A minibinder for the ATP synthase epsilon chain

The target was the ATP synthase epsilon chain from Pseudomonadota.

Target sequence: MAEQLQIEIVSPEHLVLSEQVESVTVPGTNGYFTVMADHAPLMSTLRAGFVTVNRGGNNAEVYFVRGGFADVSTEGLTILAEEASSLEQFSRSELEDQIKQAREELDRAESHEDRSYAQQVLDGLVNLGQEAGDLHGAHLI

Starting binder sequence: SLSEEELIEEFKREMKELFKEFKEAPPEEREEIFSKMVVKFLEFYKRAKDEDVKRFFHREFREIVKEIMEEIPDLREKFEGDSR

A model of the two together, with the target as the first chain:
């Protein structure tokens, strides 16, 4: 069996996720990167974006995070976020709010790289609203 | 309750001590000390029963992370995918 990674996703109000998983892909400042068991130590600010939690097989779950920070250690991966929700739990109102914020972030982007990234986030959220949101990482990879 | 008040006081004390240790440590040791802070934060966060206390712990620890990332940018660059 593949070695497991402990993932903790923490918001102000509750522990969004706490379990052993196969891998997690996170929106780092220099692009998405994947954490598995025995990953080297890492501290990273996360851009607003999608966290893909892979439990093995075709069993993945996607979370949207904003204001995130990731720490990787021998204890696993911890994501501290101001906003974190499973995409399956987004209400229409929440999705519209996140689309609005993503557009504002796109407008405020200062570099081509930041603008391209902000556009990817906006596109992902808009696609979710139109297609019932299959975001099992195909959109992000 | 009194146990939640004691938890808050212990959280403040332990975070203050670890953050002081972090700031005083040589750069090569800071990554490990920070991971200890994360582990300790999670322990307190999970022990808290009141959502207001959980929000307080999250907010306090987030302020510490913000200070670290703003005041020690070479540490941040080293960990955030700096391939040098």
């Amino acid at each position: 069996m593949a070695e497991q990674l402990q993932i903790e996703i923490v918001s102000p109000e509750h522990l969004v996720l706490s379990e052993q998983v196969e891998s997690v892909t996170v929106p780092g400042t220099n692009g998405y990167f994947t954490v598995m068991a025995d990953h080297a130590p890492l501290m990273s600010t996360l851009r607003a974006g999608f966290v893909t939690v892979n439990r093995g097989g075709n069993n993945a779950e996607v979370y949207f995070v904003r204001g995130g920070f990731a720490d990787v250690s021998t204890e696993g991966l911890t994501i501290l976020a101001e906003e974190a929700s499973s995409l399956e739990q987004f209400s229409r109102s929440e999705l519209e709010d996140q689309i609005k914020q993503a557009r504002e972030e796109l407008d405020r982007a200062e570099s081509h790289e930041d603008r391209s990234y902000a556009q990817q986030v906006l596109d992902g959220l808009v696609n979710l609203g139109q297609e019932a949101g299959d975001l099992h990482g195909a959109h992000l990879i | 309750s009194l146990s939640e008040e004691e938890l808050i006081e212990e959280f403040k004390r332990e975070m203050k001590e670890l953050f002081k240790e972090f700031k005083e440590a040589p750069p090569e040791e800071r990554e490990e000390i920070f991971s200890k802070m994360v582990v300790k934060f999670l322990e307190f966060y999970k022990r808290a029963k009141d959502e207001d206390v959980k929000r307080f712990f999250h907010r306090e620890f987030r302020e510490i992370v913000k200070e670290i990332m703003e005041e020690i940018p070479d540490l941040r660059e080293k960990f955030e995918g700096d391939s040098r």

All structures and binding effects described here were computed, and none was measured.

The first round made the substitution Y45->I in helix 2 of the binder, and the prediction was a large drop in binding. The tyrosine had lain against target V10, H14 and L15 and formed hydrogen bonds to the backbone of target S11 and H14. With isoleucine, the binder could not be placed reliably on the target. A short side chain branched near the backbone probably fitted poorly where a flat ring had lain. The starting design remained the baseline.

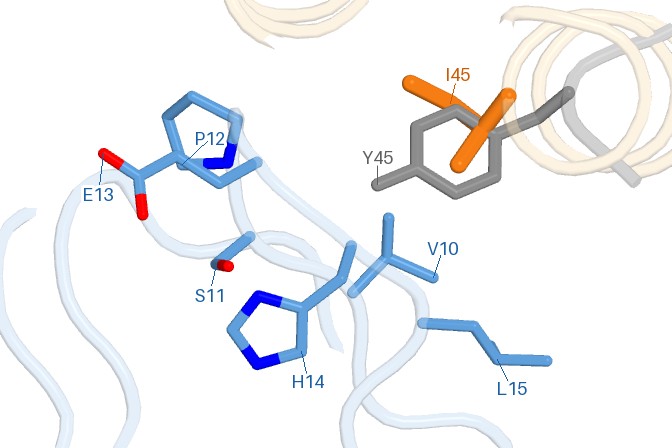
Y45->I beside target residues V10 to L15, with the old side chain in gray, the new one in orange and the target residues in blue. Only one of the repeated predictions is pictured each time, with dashes for its possible hydrogen bonds; a bond that most other predictions lack is treated as absent in the text.

The E51->K variant, altered in helix 3, was predicted to bind more strongly than the baseline. The glutamate had only grazed target E13, whereas the lysine formed a hydrogen bond to target H14. Reversing the charge plausibly relieved repulsion from the acidic E13 while supplying a donor for the histidine. K51 was carried forward into the new baseline.

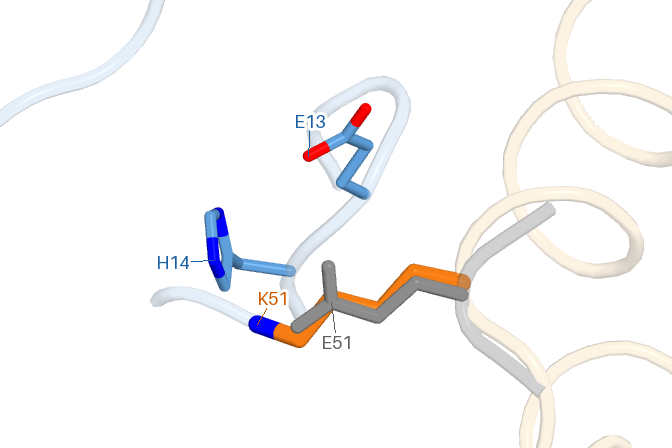
E51->K with target residues E13 and H14.

With F79->V in place in helix 4, modelled binding stayed about level. The phenylalanine had made glancing contact with target L42 and M43, and the smaller valine kept no lasting contact at all. So light a touch apparently contributed little. The substitution was not kept.

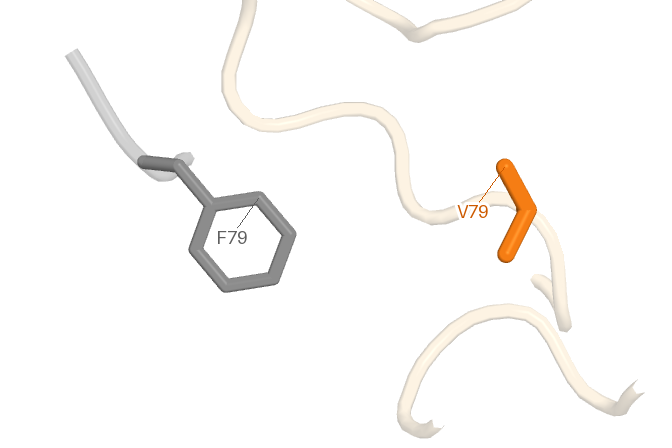
F79->V, with the old binder laid onto the new pose and no target residue near enough to be drawn.

The next round tried M69->Y in binder helix 3, and essentially no effect on affinity was expected. The methionine had rested on target F69, and the tyrosine preserved that contact while also reaching target T45. Covering more surface here brought no evident advantage, and the binder retained M69.

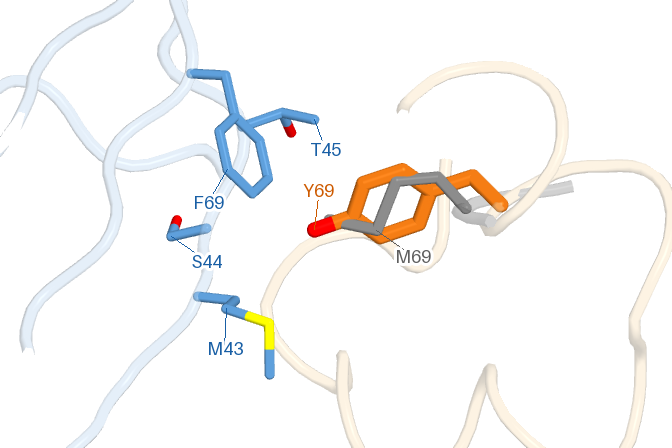
M69->Y with target residues M43, S44, T45 and F69.

For H58->N, also in helix 3, the prediction was weaker binding. The histidine had nestled among target V10, S11, P12 and L80, with hydrogen bonds to the backbone of V10 and A81. Asparagine bonded to the backbone of target S11 instead and packed only against P12. The ring seemed to tie together separate stretches of the target chain, which the smaller amide could not span. H58 stayed.

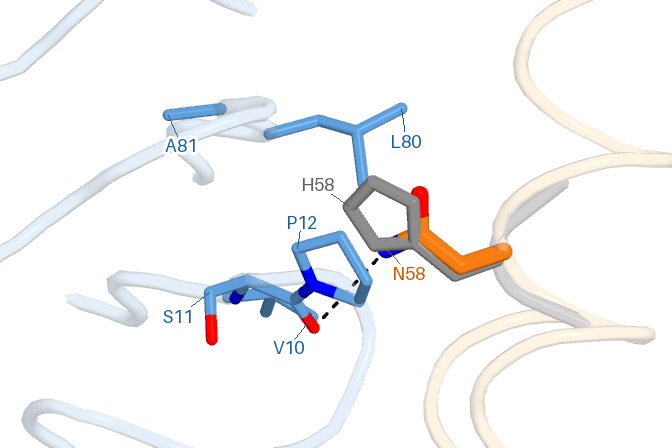
H58->N with target residues V10, S11, P12, L80 and A81.

The K46->H variant, changed in helix 2, was computed to bind far more weakly than the baseline. The lysine had formed a salt bridge with target E8 and leaned on target L15, and the variant yielded no dependable arrangement of the complex. Histidine is shorter and mostly uncharged at neutral pH, so it probably lacked both the reach and the charge to pair with that glutamate. The substitution was discarded.

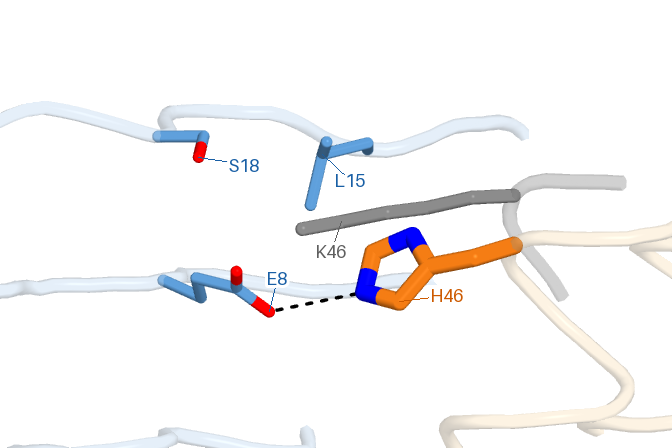
K46->H with target residues E8, L15 and S18.

With F61->L in helix 3, predicted binding rose. Both side chains sat against target L80, so the contacts did not explain the gain. Leucine may simply have settled more easily into the available space while keeping the patch hydrophobic. L61 joined K51 in the baseline.

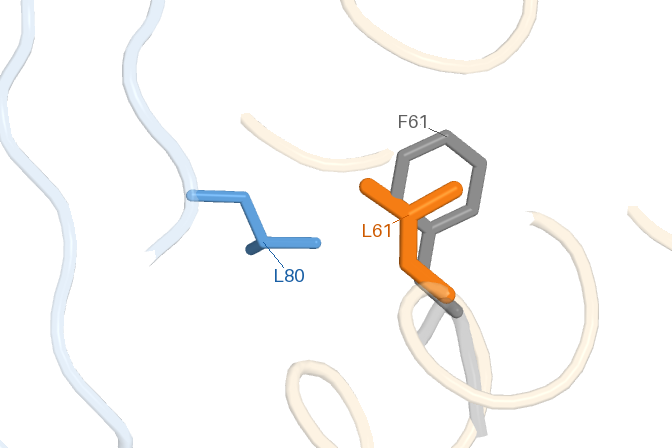
F61->L with target residue L80.

The expected effect of Y45->F on affinity was negligible. In the baseline, this helix 2 tyrosine lay against target V10, P12, H14 and L15 and hydrogen-bonded to the backbone of S11, P12 and H14. Phenylalanine gave up those bonds but preserved the packing and also touched target E13. Set beside the isoleucine result, this suggested that the aromatic ring mattered more than the hydroxyl. An interfacial hydrogen bond often yields little net energy, because its partners must first give up bonds to water. The baseline kept Y45.

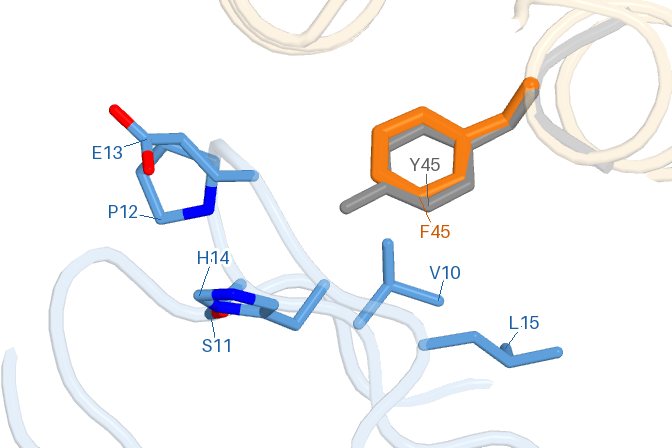
Y45->F with target residues V10 to L15.

The following round made R62->M in helix 3, and the computed verdict was stronger binding. The arginine had contacted target L80 and E82, forming a salt bridge with the latter. Methionine lost the bridge, stayed against both residues and added target F69. A flexible nonpolar chain probably suited the hydrophobic surface of F69 and L80 well enough to outweigh the ion pair. M62 was adopted alongside K51 and L61.

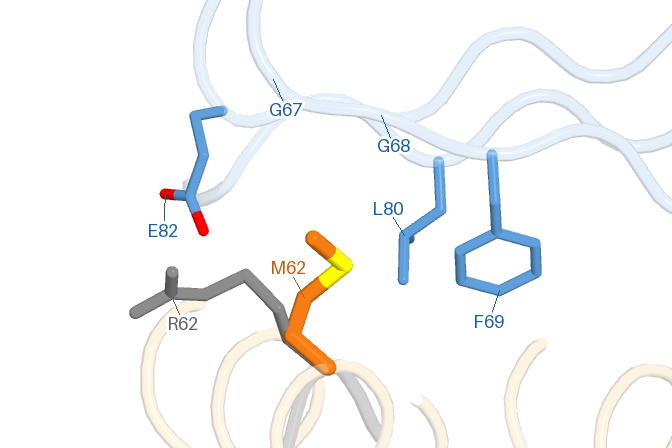
R62->M with target residues G67, G68, F69, L80 and E82.

The K78->L variant, altered in binder helix 4, was predicted to bind on par with the baseline. The lysine had only brushed target M43, and the leucine settled against it. Elsewhere, however, binder Y45 lost its packing against target P12, and binder K54 lost touch with target E13. The local gain and the distant losses may have cancelled, and the substitution was not retained.

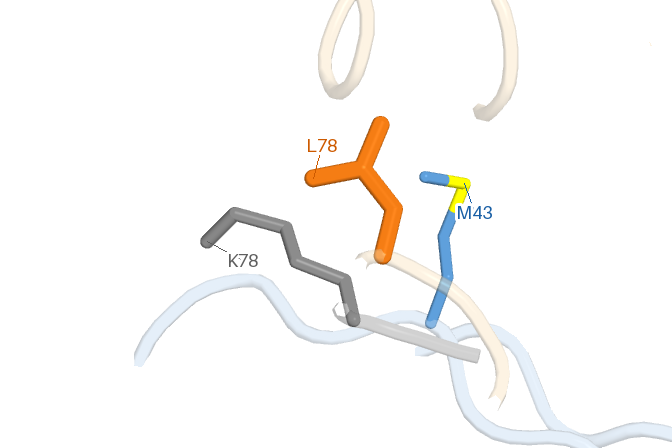
K78->L with target residue M43.

With L75->H in the same helix, computed binding held roughly steady. Neither the leucine nor the histidine made persistent contact with the target, which was presumably why the change in polarity mattered so little. The baseline was unchanged.

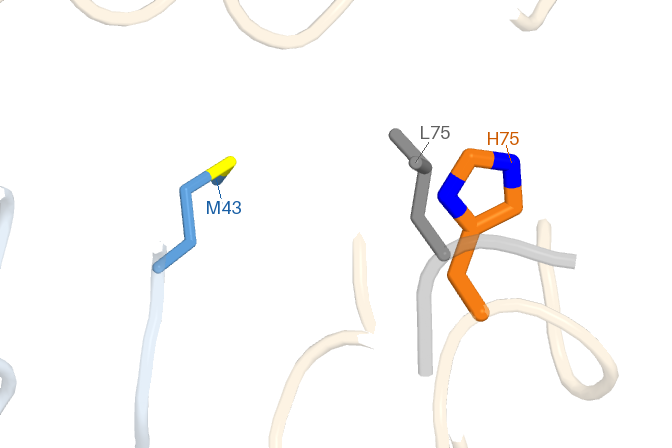
L75->H with target residue M43.

No appreciable effect on affinity was expected from F79->L, again in helix 4. The phenylalanine by now rested on target M43, and leucine reached both L42 and M43 of the target, while binder E31 lost its own contact with M43. The contacts around this methionine seemed to be redistributed without net benefit, and F79 was kept.

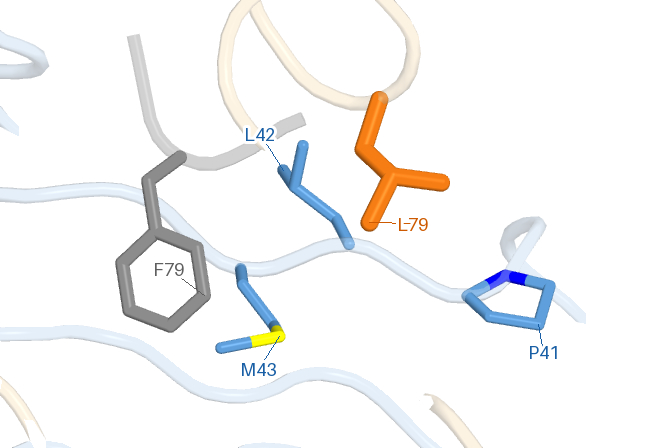
F79->L with target residues P41, L42 and M43, and the old binder laid onto the new pose.

For F79->N, the prediction was essentially unchanged binding. The small polar asparagine let go of target M43 and found no stable partner in its place. Valine, leucine and asparagine had now all fared about as well as phenylalanine, which implied that this binder position bore little of the load. The baseline stood.

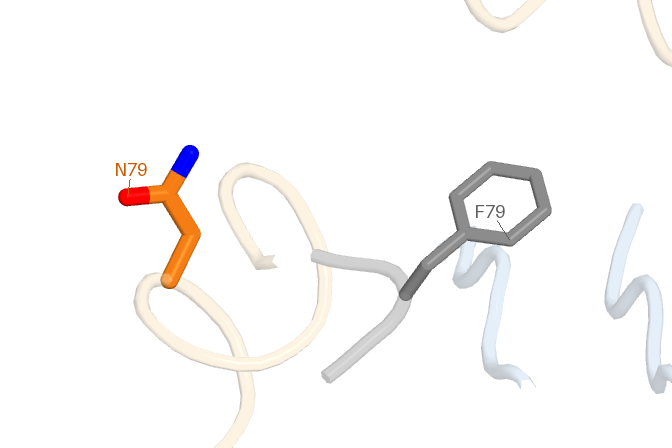
F79->N, with the old binder laid onto the new pose and no target residue close enough to appear.

The F41->V variant, changed in helix 2, was predicted to bind much more weakly than the baseline. The phenylalanine had spanned target V10 and L80, both nonpolar strand residues, and with valine no trustworthy binding position emerged. Valine was probably too short to fill that space, and its lower preference for helices may have added to the damage. The binder kept F41.

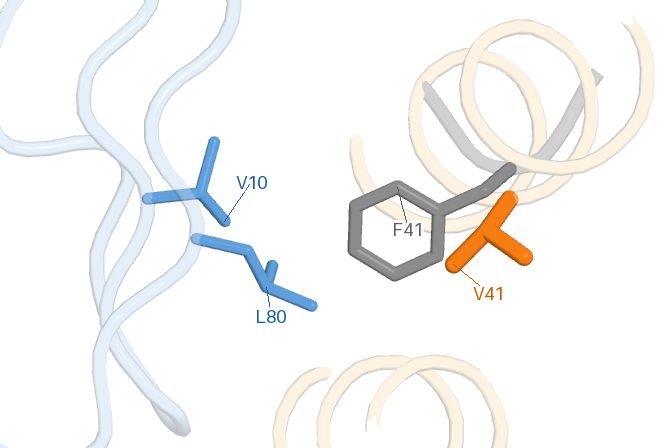
F41->V with target residues V10 and L80, and the variant laid onto the earlier design's pose.

With V39->N in helix 2, modelled binding remained about the same. Valine and asparagine each lay against target E75, a loop residue. Contact with this charged side chain apparently did not require a hydrophobic partner, and the substitution was not carried forward.

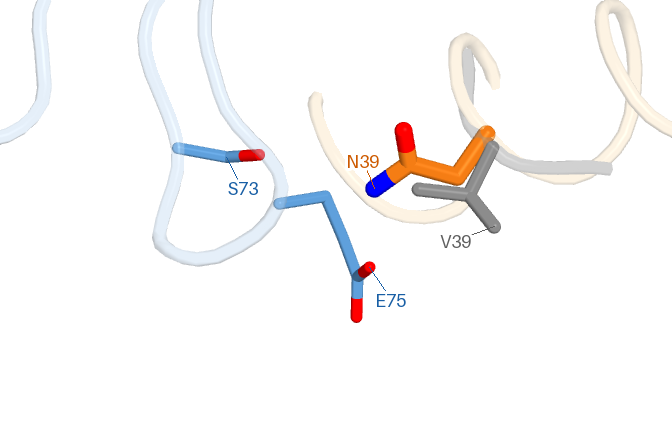
V39->N with target residues S73 and E75.

The predicted effect of R55->I, in helix 3, was detrimental to affinity. Isoleucine preserved the main-chain hydrogen bond with target P12 and the packing against P12 and E13, but it could not reproduce the arginine's salt bridge with E13. Binder K54 also lost its contact with that glutamate. Since so much else survived, the missing positive charge was the likeliest cause. R55 was retained.

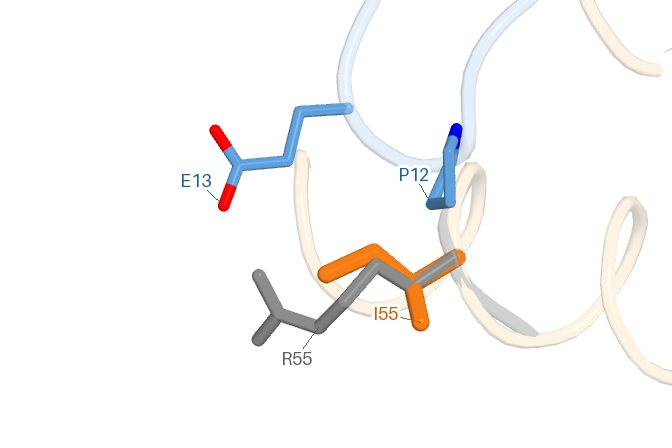
R55->I with target residues P12 and E13.

For Y45->A in helix 2, the prediction was a fall in binding. The tyrosine had covered target V10, P12, H14 and L15 and bonded to the loop backbone, whereas alanine made no sustained contact. This supported the view that the ring did the useful work. The decline was smaller than with isoleucine, perhaps because an empty space was less disruptive than an ill-fitting branched side chain, or because alanine suits a helix better. The substitution was dropped.

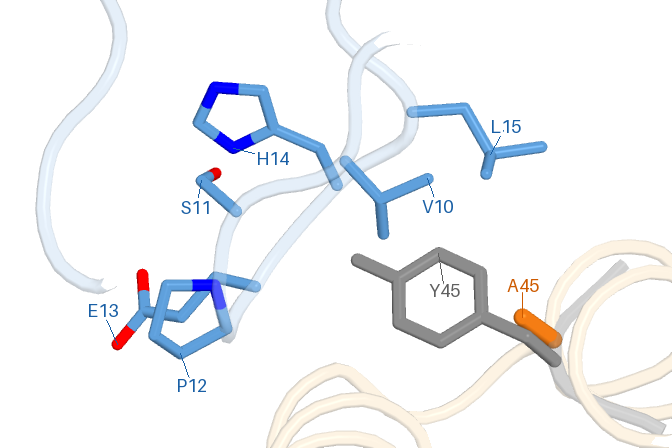
Y45->A with target residues V10 to L15.

The best design overall combined E51->K, F61->L and R62->M. It was predicted to bind far better than the starting design, and its interface was modelled with confidence.

Final binder sequence: SLSEEELIEEFKREMKELFKEFKEAPPEEREEIFSKMVVKFLEFYKRAKDKDVKRFFHRELMEIVKEIMEEIPDLREKFEGDSR

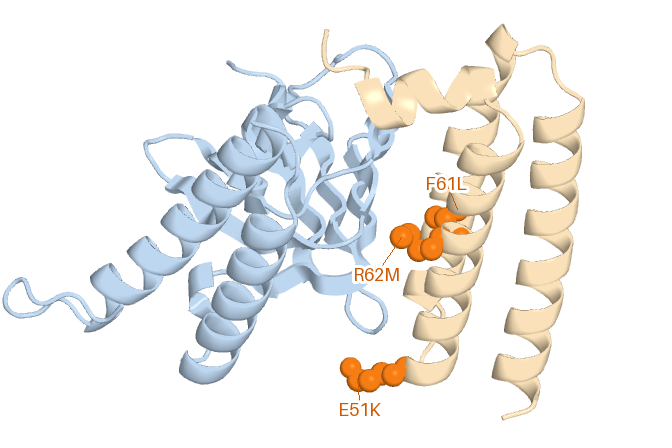
The whole final complex, with the target in pale blue, the binder in pale orange and the side chains introduced by E51->K, F61->L and R62->M as orange spheres.

Taken together, the predictions favored a binder that covered the target's nonpolar strand residues V10, F69 and L80 with well-fitted hydrophobic side chains. On the binder this meant phenylalanine at 41, leucine in preference to phenylalanine at 61, and methionine in preference to arginine at 62. Along the target loop from S11 to L15, they favored an aromatic ring at binder position 45, with or without its hydroxyl, and a histidine at 58 that linked the loop to target L80 and A81. Binder F34, V38, L42 and V65 also lay on the target's strands, but they were never varied and their importance remained untested.

Around this core, the predictions favored positive charge at particular binder sites: lysine at 46 facing target E8, and lysine at 51 and arginine at 55 near target E13 and H14. The salt bridge to target E82 appeared dispensable when nonpolar packing took its place. Binder positions 39, 69, 75, 78 and 79 tolerated the substitutions tried but offered no clear gain. The changes to avoid in the binder, as modelled, were replacing the rings at 41, 45 and 58 with smaller side chains, removing the positive charge at 46 or 55, and leaving an acidic residue at 51 beside the target's E13.